# Fitting a Nanobody to an RNase H Type-1 Domain

How do you cover hydrophobic side chains without stranding the polar groups between them? That is the problem at this site on an RNase H type-1 domain-containing protein. Its strands, helices and loop mix isoleucines, prolines and tyrosines with lysines and glutamates, and any polar group pulled out of water needs a new partner.

The target sequence: MIRVNTDAAYNPKNKKAGLGIVITGPGFHEQIAIPLETSPNNHTAEFQALIYALNWLVDHDLTSQMVFVACDSKALTQVIHNEGSKNEAYQKYLESILALRENFQLITFDWVPESQNKGADNLAKQALRKAQKDT

The starting nanobody: QLQLVESGGGLVQPGGSLRLSCEASGFTSFINSTGWYRQAPGKQRELVAFINIYGISDYADSVKGRFTISRDNAKNTVYLQMNSLRPEDTAIYYCAAETVRYEETEQYWGKGTPVTVSS

Co-folded model of the target and the binder:
Amino acid sequence: MIRVNTDAAYNPKNKKAGLGIVITGPGFHEQIAIPLETSPNNHTAEFQALIYALNWLVDHDLTSQMVFVACDSKALTQVIHNEGSKNEAYQKYLESILALRENFQLITFDWVPESQNKGADNLAKQALRKAQKDT
Amino acid sequence: QLQLVESGGGLVQPGGSLRLSCEASGFTSFINSTGWYRQAPGKQRELVAFINIYGISDYADSVKGRFTISRDNAKNTVYLQMNSLRPEDTAIYYCAAETVRYEETEQYWGKGTPVTVSS
């Protein structure tokens, strides 16, 4: 079983973001922090964190196990469960997530409260701080 | 390597318009966003506008409603339409692109195109 936690941090004043991803499986624990120079909003960054996590699993041949994905965005998890969004930009991110999902034998996407996502939150904030220093 | 070439700068009167172009060439990168920065003499470089690969854009407050960023994927070109130009818009305008591949991020810069707004 593989557990994935994702989160994003966003500063609307300088438009920078940080992506935080924790991947835990049998015999491994990966912590990923990705600084972004620009993001148009926090929700876009949250979609990107998830897409990067799914690509990471595909690239590492970790798609034949049960994968449990947790994030603290109800909007993102609802968009995935509904397989649809009225927001045209979210639809394009959703299309990418649904295409990536086809690589997995068994994957679930569930909302968790922020208190159960602190590892990913801390990595996202670390990544945002790095983006703000690299200007 | 990704290369960015700006064009369309020049001298324009207050209230005028210019359209800047940024043509991308070279090896395909995992581009997250492309945008415009500007630097006036004696000032720090500031973000003006950007557009991501899904077409979502944002602007600095100082240019909202006057500037519009757009992309033509067929030409690998990002445009900045600058309307209602003011003397304080005078700067060198730089195109920049952020690439993200795995955990590596890089920013690529053009050489800049000067814009002067004066009578």

Numbering runs sequentially along each chain, with no antibody scheme. All structures and binding effects here are computed, not measured, and may be mistaken. Each round edits the baseline, the best nanobody so far.

## I56P/Y59R/E98D

What's the binding verdict on I56P/Y59R/E98D? Unfavorable: far weaker predicted binding. In the baseline, binder Ile56 rests against target Pro40, Ala89 and Tyr93, binder Tyr59 grazes target Lys15, and binder Glu98 hydrogen-bonds to the backbone of target Glu37. The variant cannot be placed reliably. Proline may distort CDR2, but the three edits cannot be separated here.

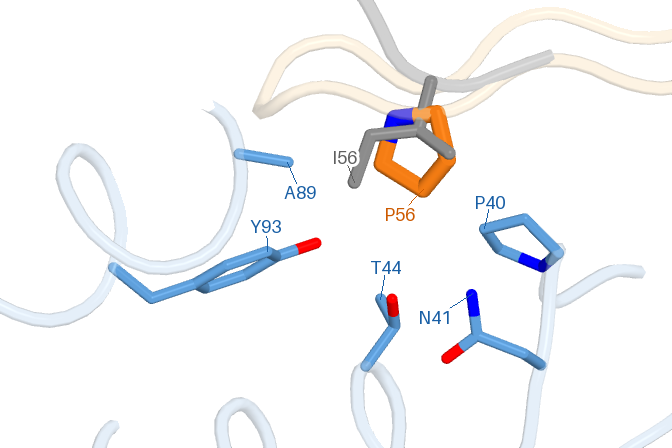
I56P on the baseline pose, old side chain gray and new orange, with target Pro40, Ala89 and Tyr93 in blue. Each close-up shows one of several predicted models, with close polar atoms joined by dashes; some don't hold up in repeat predictions, and the text doesn't count them.

## N32I/E98V/V100S

N32I/E98V/V100S: keep or toss? Toss; predicted binding worsens greatly, and no dependable pose emerges. Binder Asn32 and Glu98 give up the groups that hydrogen-bond to target Gln48 and Glu37, while binder Val100, against target Tyr52, turns polar. Any of these mismatches could contribute.

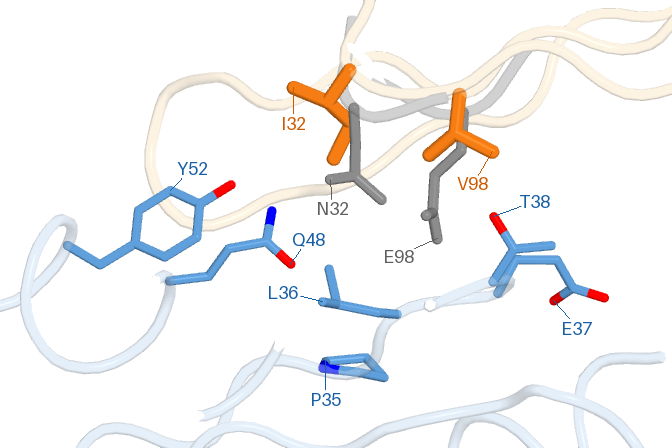
E98V and N32I on the baseline pose, with target Glu37 and Gln48.

## E98D/T105L

Does E98D/T105L retain, exceed or fall short of the baseline's binding? It exceeds it, by prediction. The binder's shorter Asp98 keeps the backbone hydrogen bond to target Glu37, avoids the close approach of like charges, and adds a bond to target Thr38. Binder Leu105 covers target Pro35, Leu36 and Glu37, where threonine meets only the proline. Less repulsion or broader packing could explain the gain, and both edits enter the baseline.

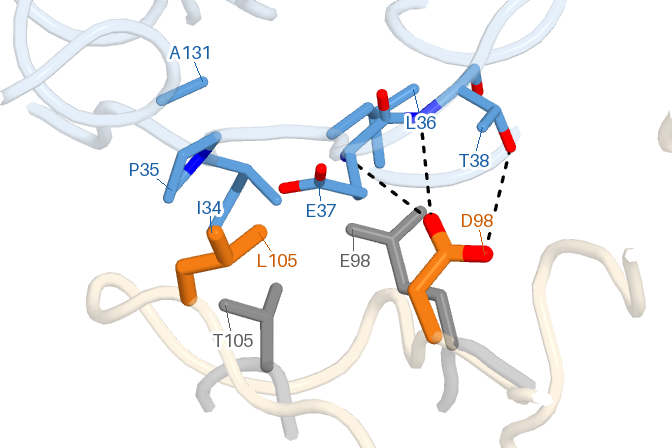
E98D and T105L with target Pro35, Leu36, Glu37 and Thr38.

## S33D/V100F/E103W

What's the verdict on S33D/V100F/E103W? Unfavorable: modelled binding is much weaker, with no trustworthy pose. Binder Ser33 loses the hydroxyl that bonds to target Thr38. Large rings replace binder Val100, beside target Leu36, and binder Glu103, along target Ile32 to Ile34, so crowding against this strand is plausible.

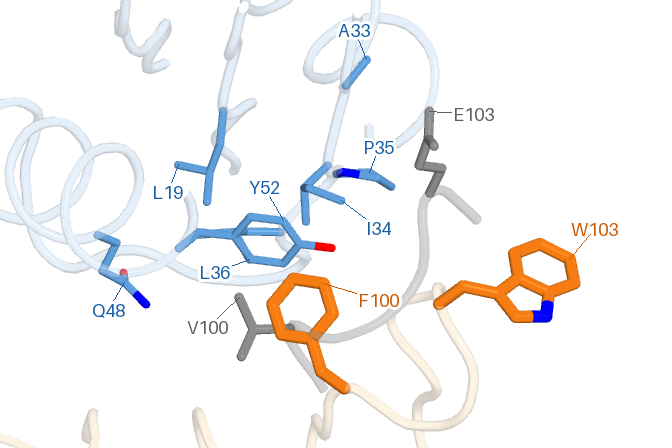
E103W and V100F on the baseline pose, with target Ile34, Leu36 and Tyr52.

## I56G/V100I/L105T

Do we keep or toss I56G/V100I/L105T? Keep; predicted binding improves. Binder Ile100 spans target Ile34 and Tyr52, where valine leans on target Leu36. Meanwhile, binder Gly56 only brushes target Pro40 and Tyr93, binder Thr105 retreats to target Pro35, and some backbone hydrogen bonds vanish elsewhere. Better filling between strand and helix may outweigh those losses, though no edit is isolated. The baseline now carries I56G/E98D/V100I.

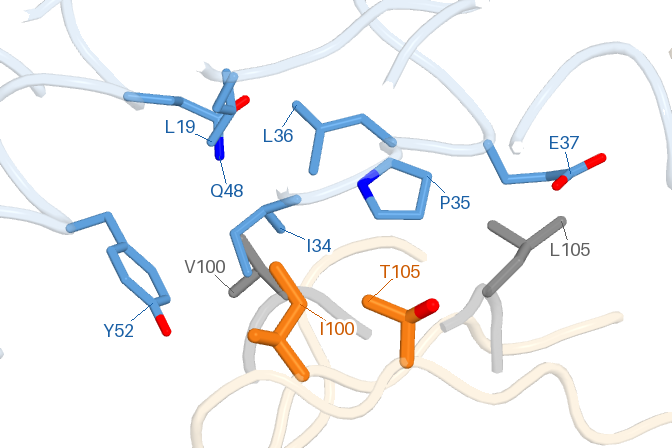
L105T and V100I with target Ile34, Pro35 and Tyr52.

## Y102R/E103G/Q107R

Does Y102R/E103G/Q107R match, beat or trail the baseline? It trails far behind in computed binding, and its placement is uncertain. Before the edits, the backbone of binder Tyr102 bonds to target Tyr52, binder Glu103 lies on target Ile32 and Ile34, and binder Gln107 meets target Glu37. Added positive charge and flexibility may unsettle CDR3.

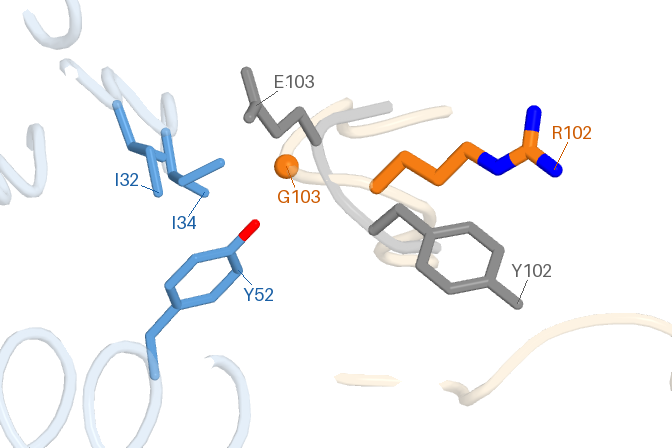
E103G and Y102R on the baseline pose, with target Ile32, Ile34 and Tyr52.

## N52D

How should we judge N52D? Favorably: binding is predicted to strengthen. Binder Asp52 keeps asparagine's hydrogen bond to target Tyr93 and now also packs against that residue. A carboxylate is a strong acceptor for a tyrosine hydroxyl, which may explain the benefit from so little change in shape. N52D joins the baseline.

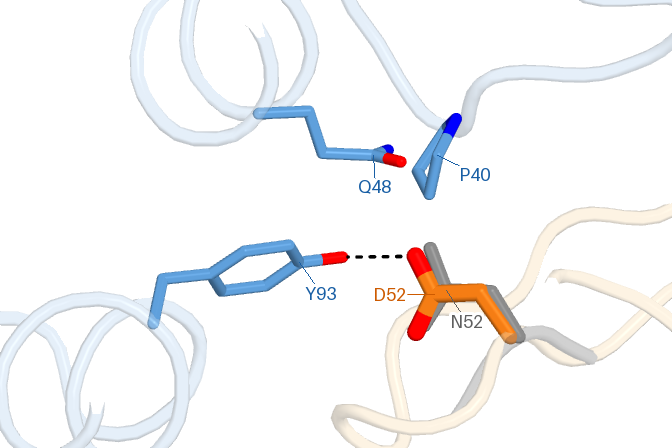
N52D with target Pro40, Gln48 and Tyr93.

## Y59Q

Y59Q: keep or toss, binding-wise? Either; predicted binding is about the same. Both side chains merely skim target Lys15, suggesting a peripheral position. Neighboring binder Asp58 loses its packing against that lysine at no evident cost. The baseline keeps Tyr59.

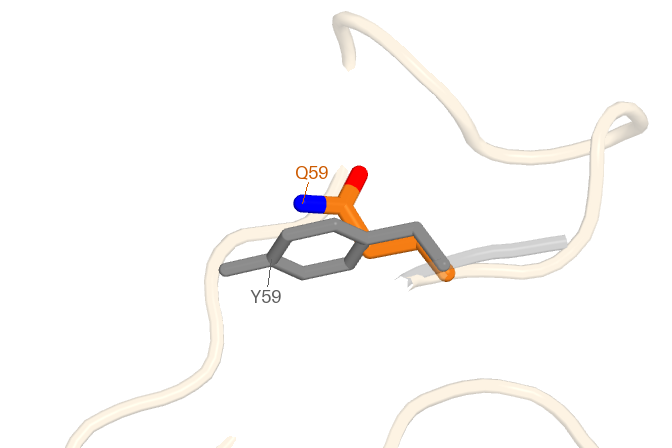
Y59Q, with no target residue close enough to draw.

## N32D

Does N32D retain, exceed or fall short of the baseline's binding? It falls far short in the prediction, yielding no reliable pose. Binder Asn32 hydrogen-bonds to target Gln48. An amide can donate as well as accept, whereas aspartate only accepts and is costly to bury. The swap that helps beside target Tyr93 may therefore leave an unsatisfied charge here.

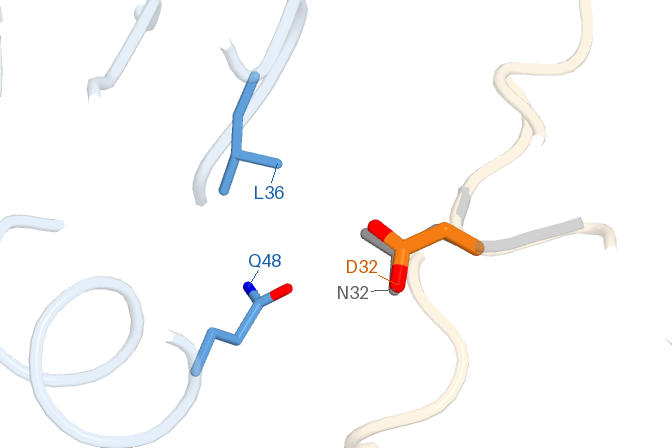
N32D on the baseline pose, with target Leu36 and Gln48.

## Y54T

What's the binding verdict on Y54T? Unfavorable: far weaker, as modelled. Binder Tyr54 nestles among target Gln48, Ile51, Lys92 and Tyr93. With threonine, the nanobody adopts a different pose, bringing this position to target Gln126 and Lys130. The broad ring probably anchors CDR2 across a helical surface that threonine cannot span.

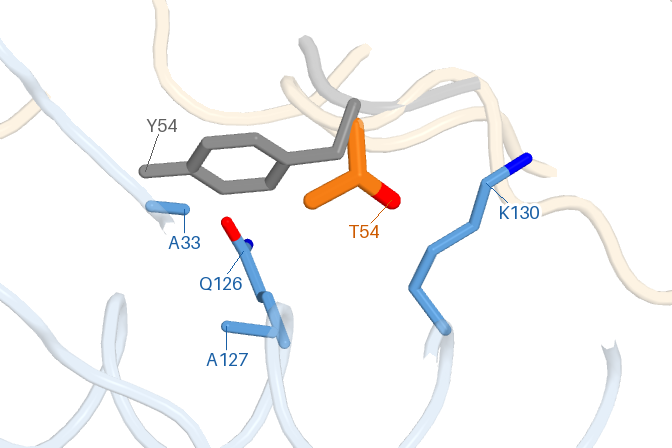
Y54T with target Gln126 and Lys130, the old binder laid onto the new pose.

## Y54R

Y54R: keep or toss? Toss; expected binding drops steeply, and no convincing complex forms. Arginine has reach, but it lacks the aromatic ring and would bring positive charge near target Lys92. Length alone apparently cannot replace the binder's tyrosine.

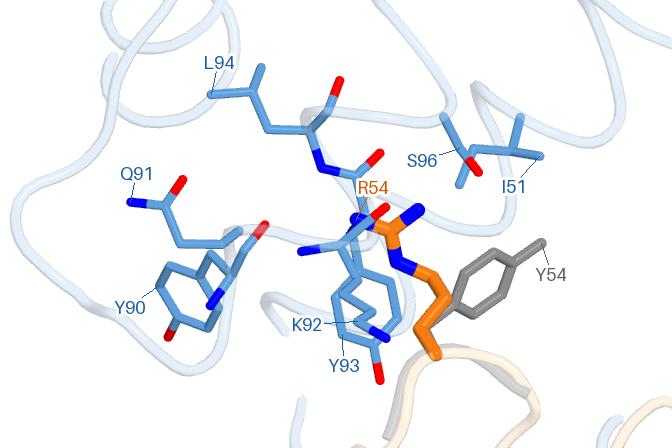
Y54R on the baseline pose, with target Ile51, Lys92 and Tyr93.

## D98N/I100T

Does D98N/I100T hold, gain or lose ground? It loses a great deal in predicted binding. Binder Asn98 still lies against target Glu37, but binder Thr100 scarcely reaches target Ile34 and Tyr52, and binder Asn32 loses its bond to target Gln48. Lost hydrophobic packing is a reasonable explanation, although removing the charge at binder position 98 may also matter.

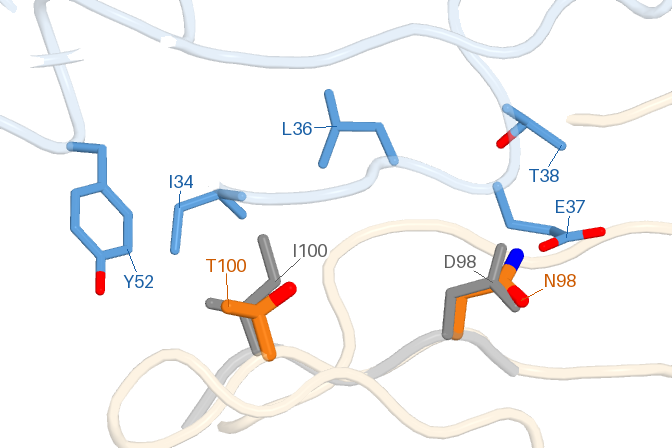
I100T and D98N with target Ile34, Glu37 and Tyr52.

## D52I/S57I/T105L

What's the verdict on D52I/S57I/T105L? Unfavorable: computed binding is far weaker, without a settled pose. Isoleucine cannot make binder Asp52's hydrogen bond to target Tyr93, and it adds bulk where binder Ser57 grazes target Pro40. Leucine at binder position 105, beside target Pro35, appears in an earlier baseline, so suspicion leans toward the CDR2 edits.

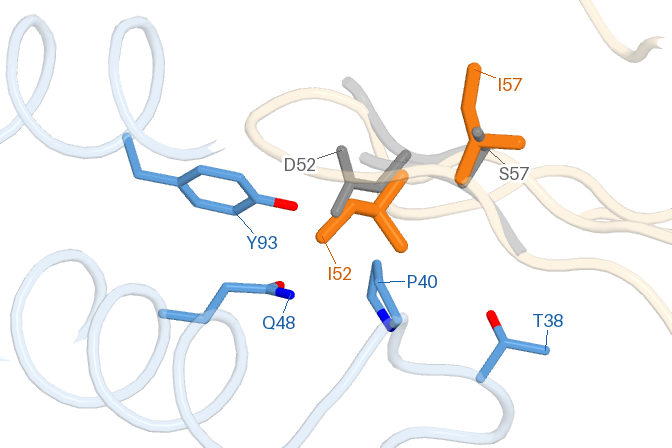
D52I and S57I on the baseline pose, with target Pro40 and Tyr93.

## S33T/G56V/E104Q

Should S33T/G56V/E104Q stay or go? Go; predicted binding worsens. Binder Thr33 preserves the bond to target Thr38, and binder position 104 makes no steady contact either way. Binder Val56 gains packing on target Pro40, Thr44 and Ala89, but binder Tyr54 loses target Gln48 and Ile51. Filling one space may pull the neighboring ring from its seat.

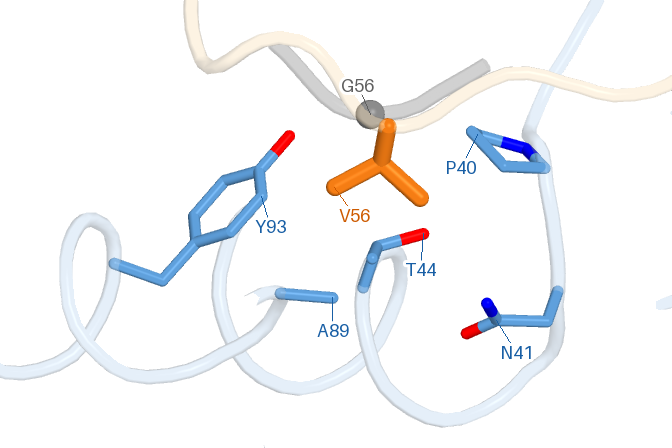
G56V with target Pro40, Thr44 and Ala89.

## F50Q/Y54V/D98H

Does F50Q/Y54V/D98H retain, exceed or fall short of the baseline's binding? It is predicted to fall far short, with no credible pose. Binder Phe50 normally covers target Lys15 and Thr38 to Pro40. This round removes both that ring and binder Tyr54's, and also replaces binder Asp98 beside target Glu37, so several supports probably weaken together.

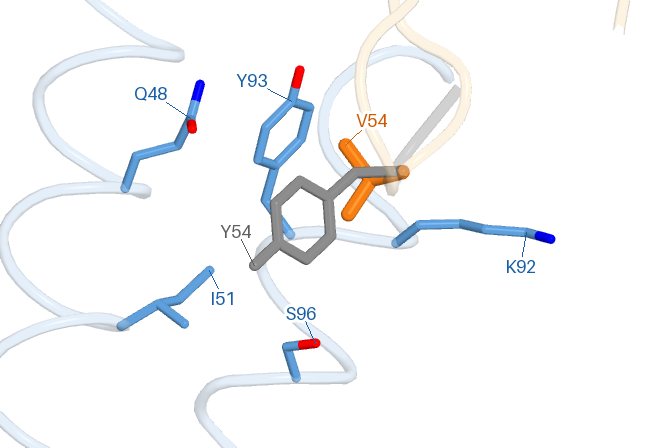
Y54V on the baseline pose, with target Gln48, Ile51, Lys92 and Tyr93.

## Q107R

What's the binding verdict on Q107R? Indifferent: no real predicted change. Binder Arg107 settles against target Glu37, which glutamine now hardly reaches, yet no salt bridge appears. Opposite charges near each other need not pay, perhaps because water already satisfies both. The baseline keeps Gln107.

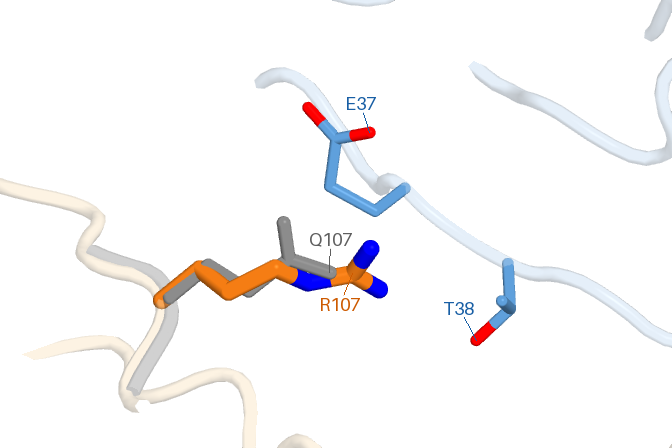
Q107R with target Glu37 and Thr38.

## S33T/G56V/E103G

S33T/G56V/E103G: keep or toss? Toss; modelled binding worsens. Binder Thr33 again holds target Thr38, and binder Val56 again gains contacts while binder Tyr54 loses target Gln48 and Ile51, this time bonding to target Ser96. Binder Gly103 sheds the like charge near target Glu30 and the packing on target Ile32, and takes over binder Tyr102's backbone bond to target Tyr52. The repeated decline points toward the shared S33T/G56V pair without separating the two.

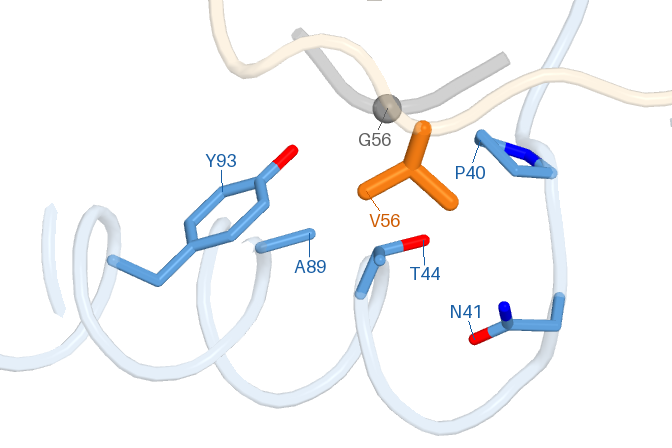
G56V with target Pro40, Thr44, Ala89 and Tyr93.

## F50D/I100G/Y102Q

Does F50D/I100G/Y102Q match, beat or trail the baseline? It trails by a wide margin in predicted binding and cannot be placed with confidence. The binder loses its ring over the target loop, its side chain between target Ile34 and Tyr52, and its Tyr102 ring. Stripping away so much nonpolar surface is the likely cause.

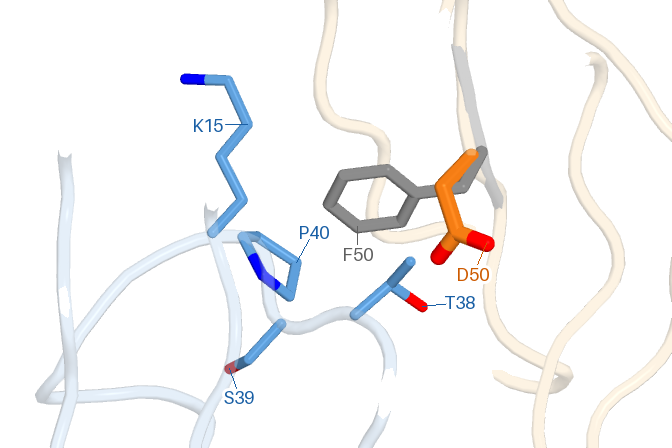
F50D on the baseline pose, with target Lys15, Thr38, Ser39 and Pro40.

## N52D/I56G/E98D/V100I

The best design overall carries these four edits and is predicted to bind far better than the start, with a confidently modelled interface.

Its sequence: QLQLVESGGGLVQPGGSLRLSCEASGFTSFINSTGWYRQAPGKQRELVAFIDIYGGSDYADSVKGRFTISRDNAKNTVYLQMNSLRPEDTAIYYCAADTIRYEETEQYWGKGTPVTVSS

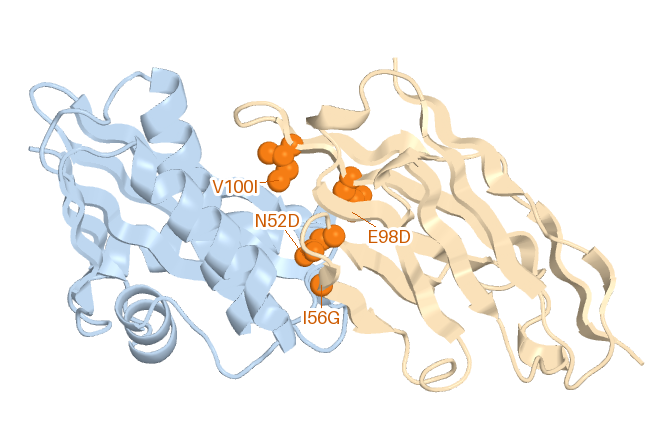
The final complex, target pale blue and binder pale orange, with side chains that differ from the start as orange spheres.

So what does this target want? The predictions favor three packing supports: binder Phe50 over target Lys15 and the Thr38 to Pro40 loop, binder Tyr54 against the target helices, and binder Ile100 between target Ile34 and Tyr52. The case for the binder's Tyr54 is clearest, since the other two change only alongside further edits.

Around these, the predictions favor short polar side chains: neutral binder Asn32 for target Gln48, binder Ser33 for target Thr38, charged binder Asp52 for target Tyr93, and binder Asp98 beside target Glu37. Binder Asp58 forms a salt bridge with target Lys15, though no round tests it. Glycine appears to suit binder position 56, while binder positions 59 and 107 tolerate the single edits tried.

The same predictions argue against shrinking or charging the packing supports, placing an acid at binder position 32, and adding bulk that wins new contacts while loosening the binder's Tyr54.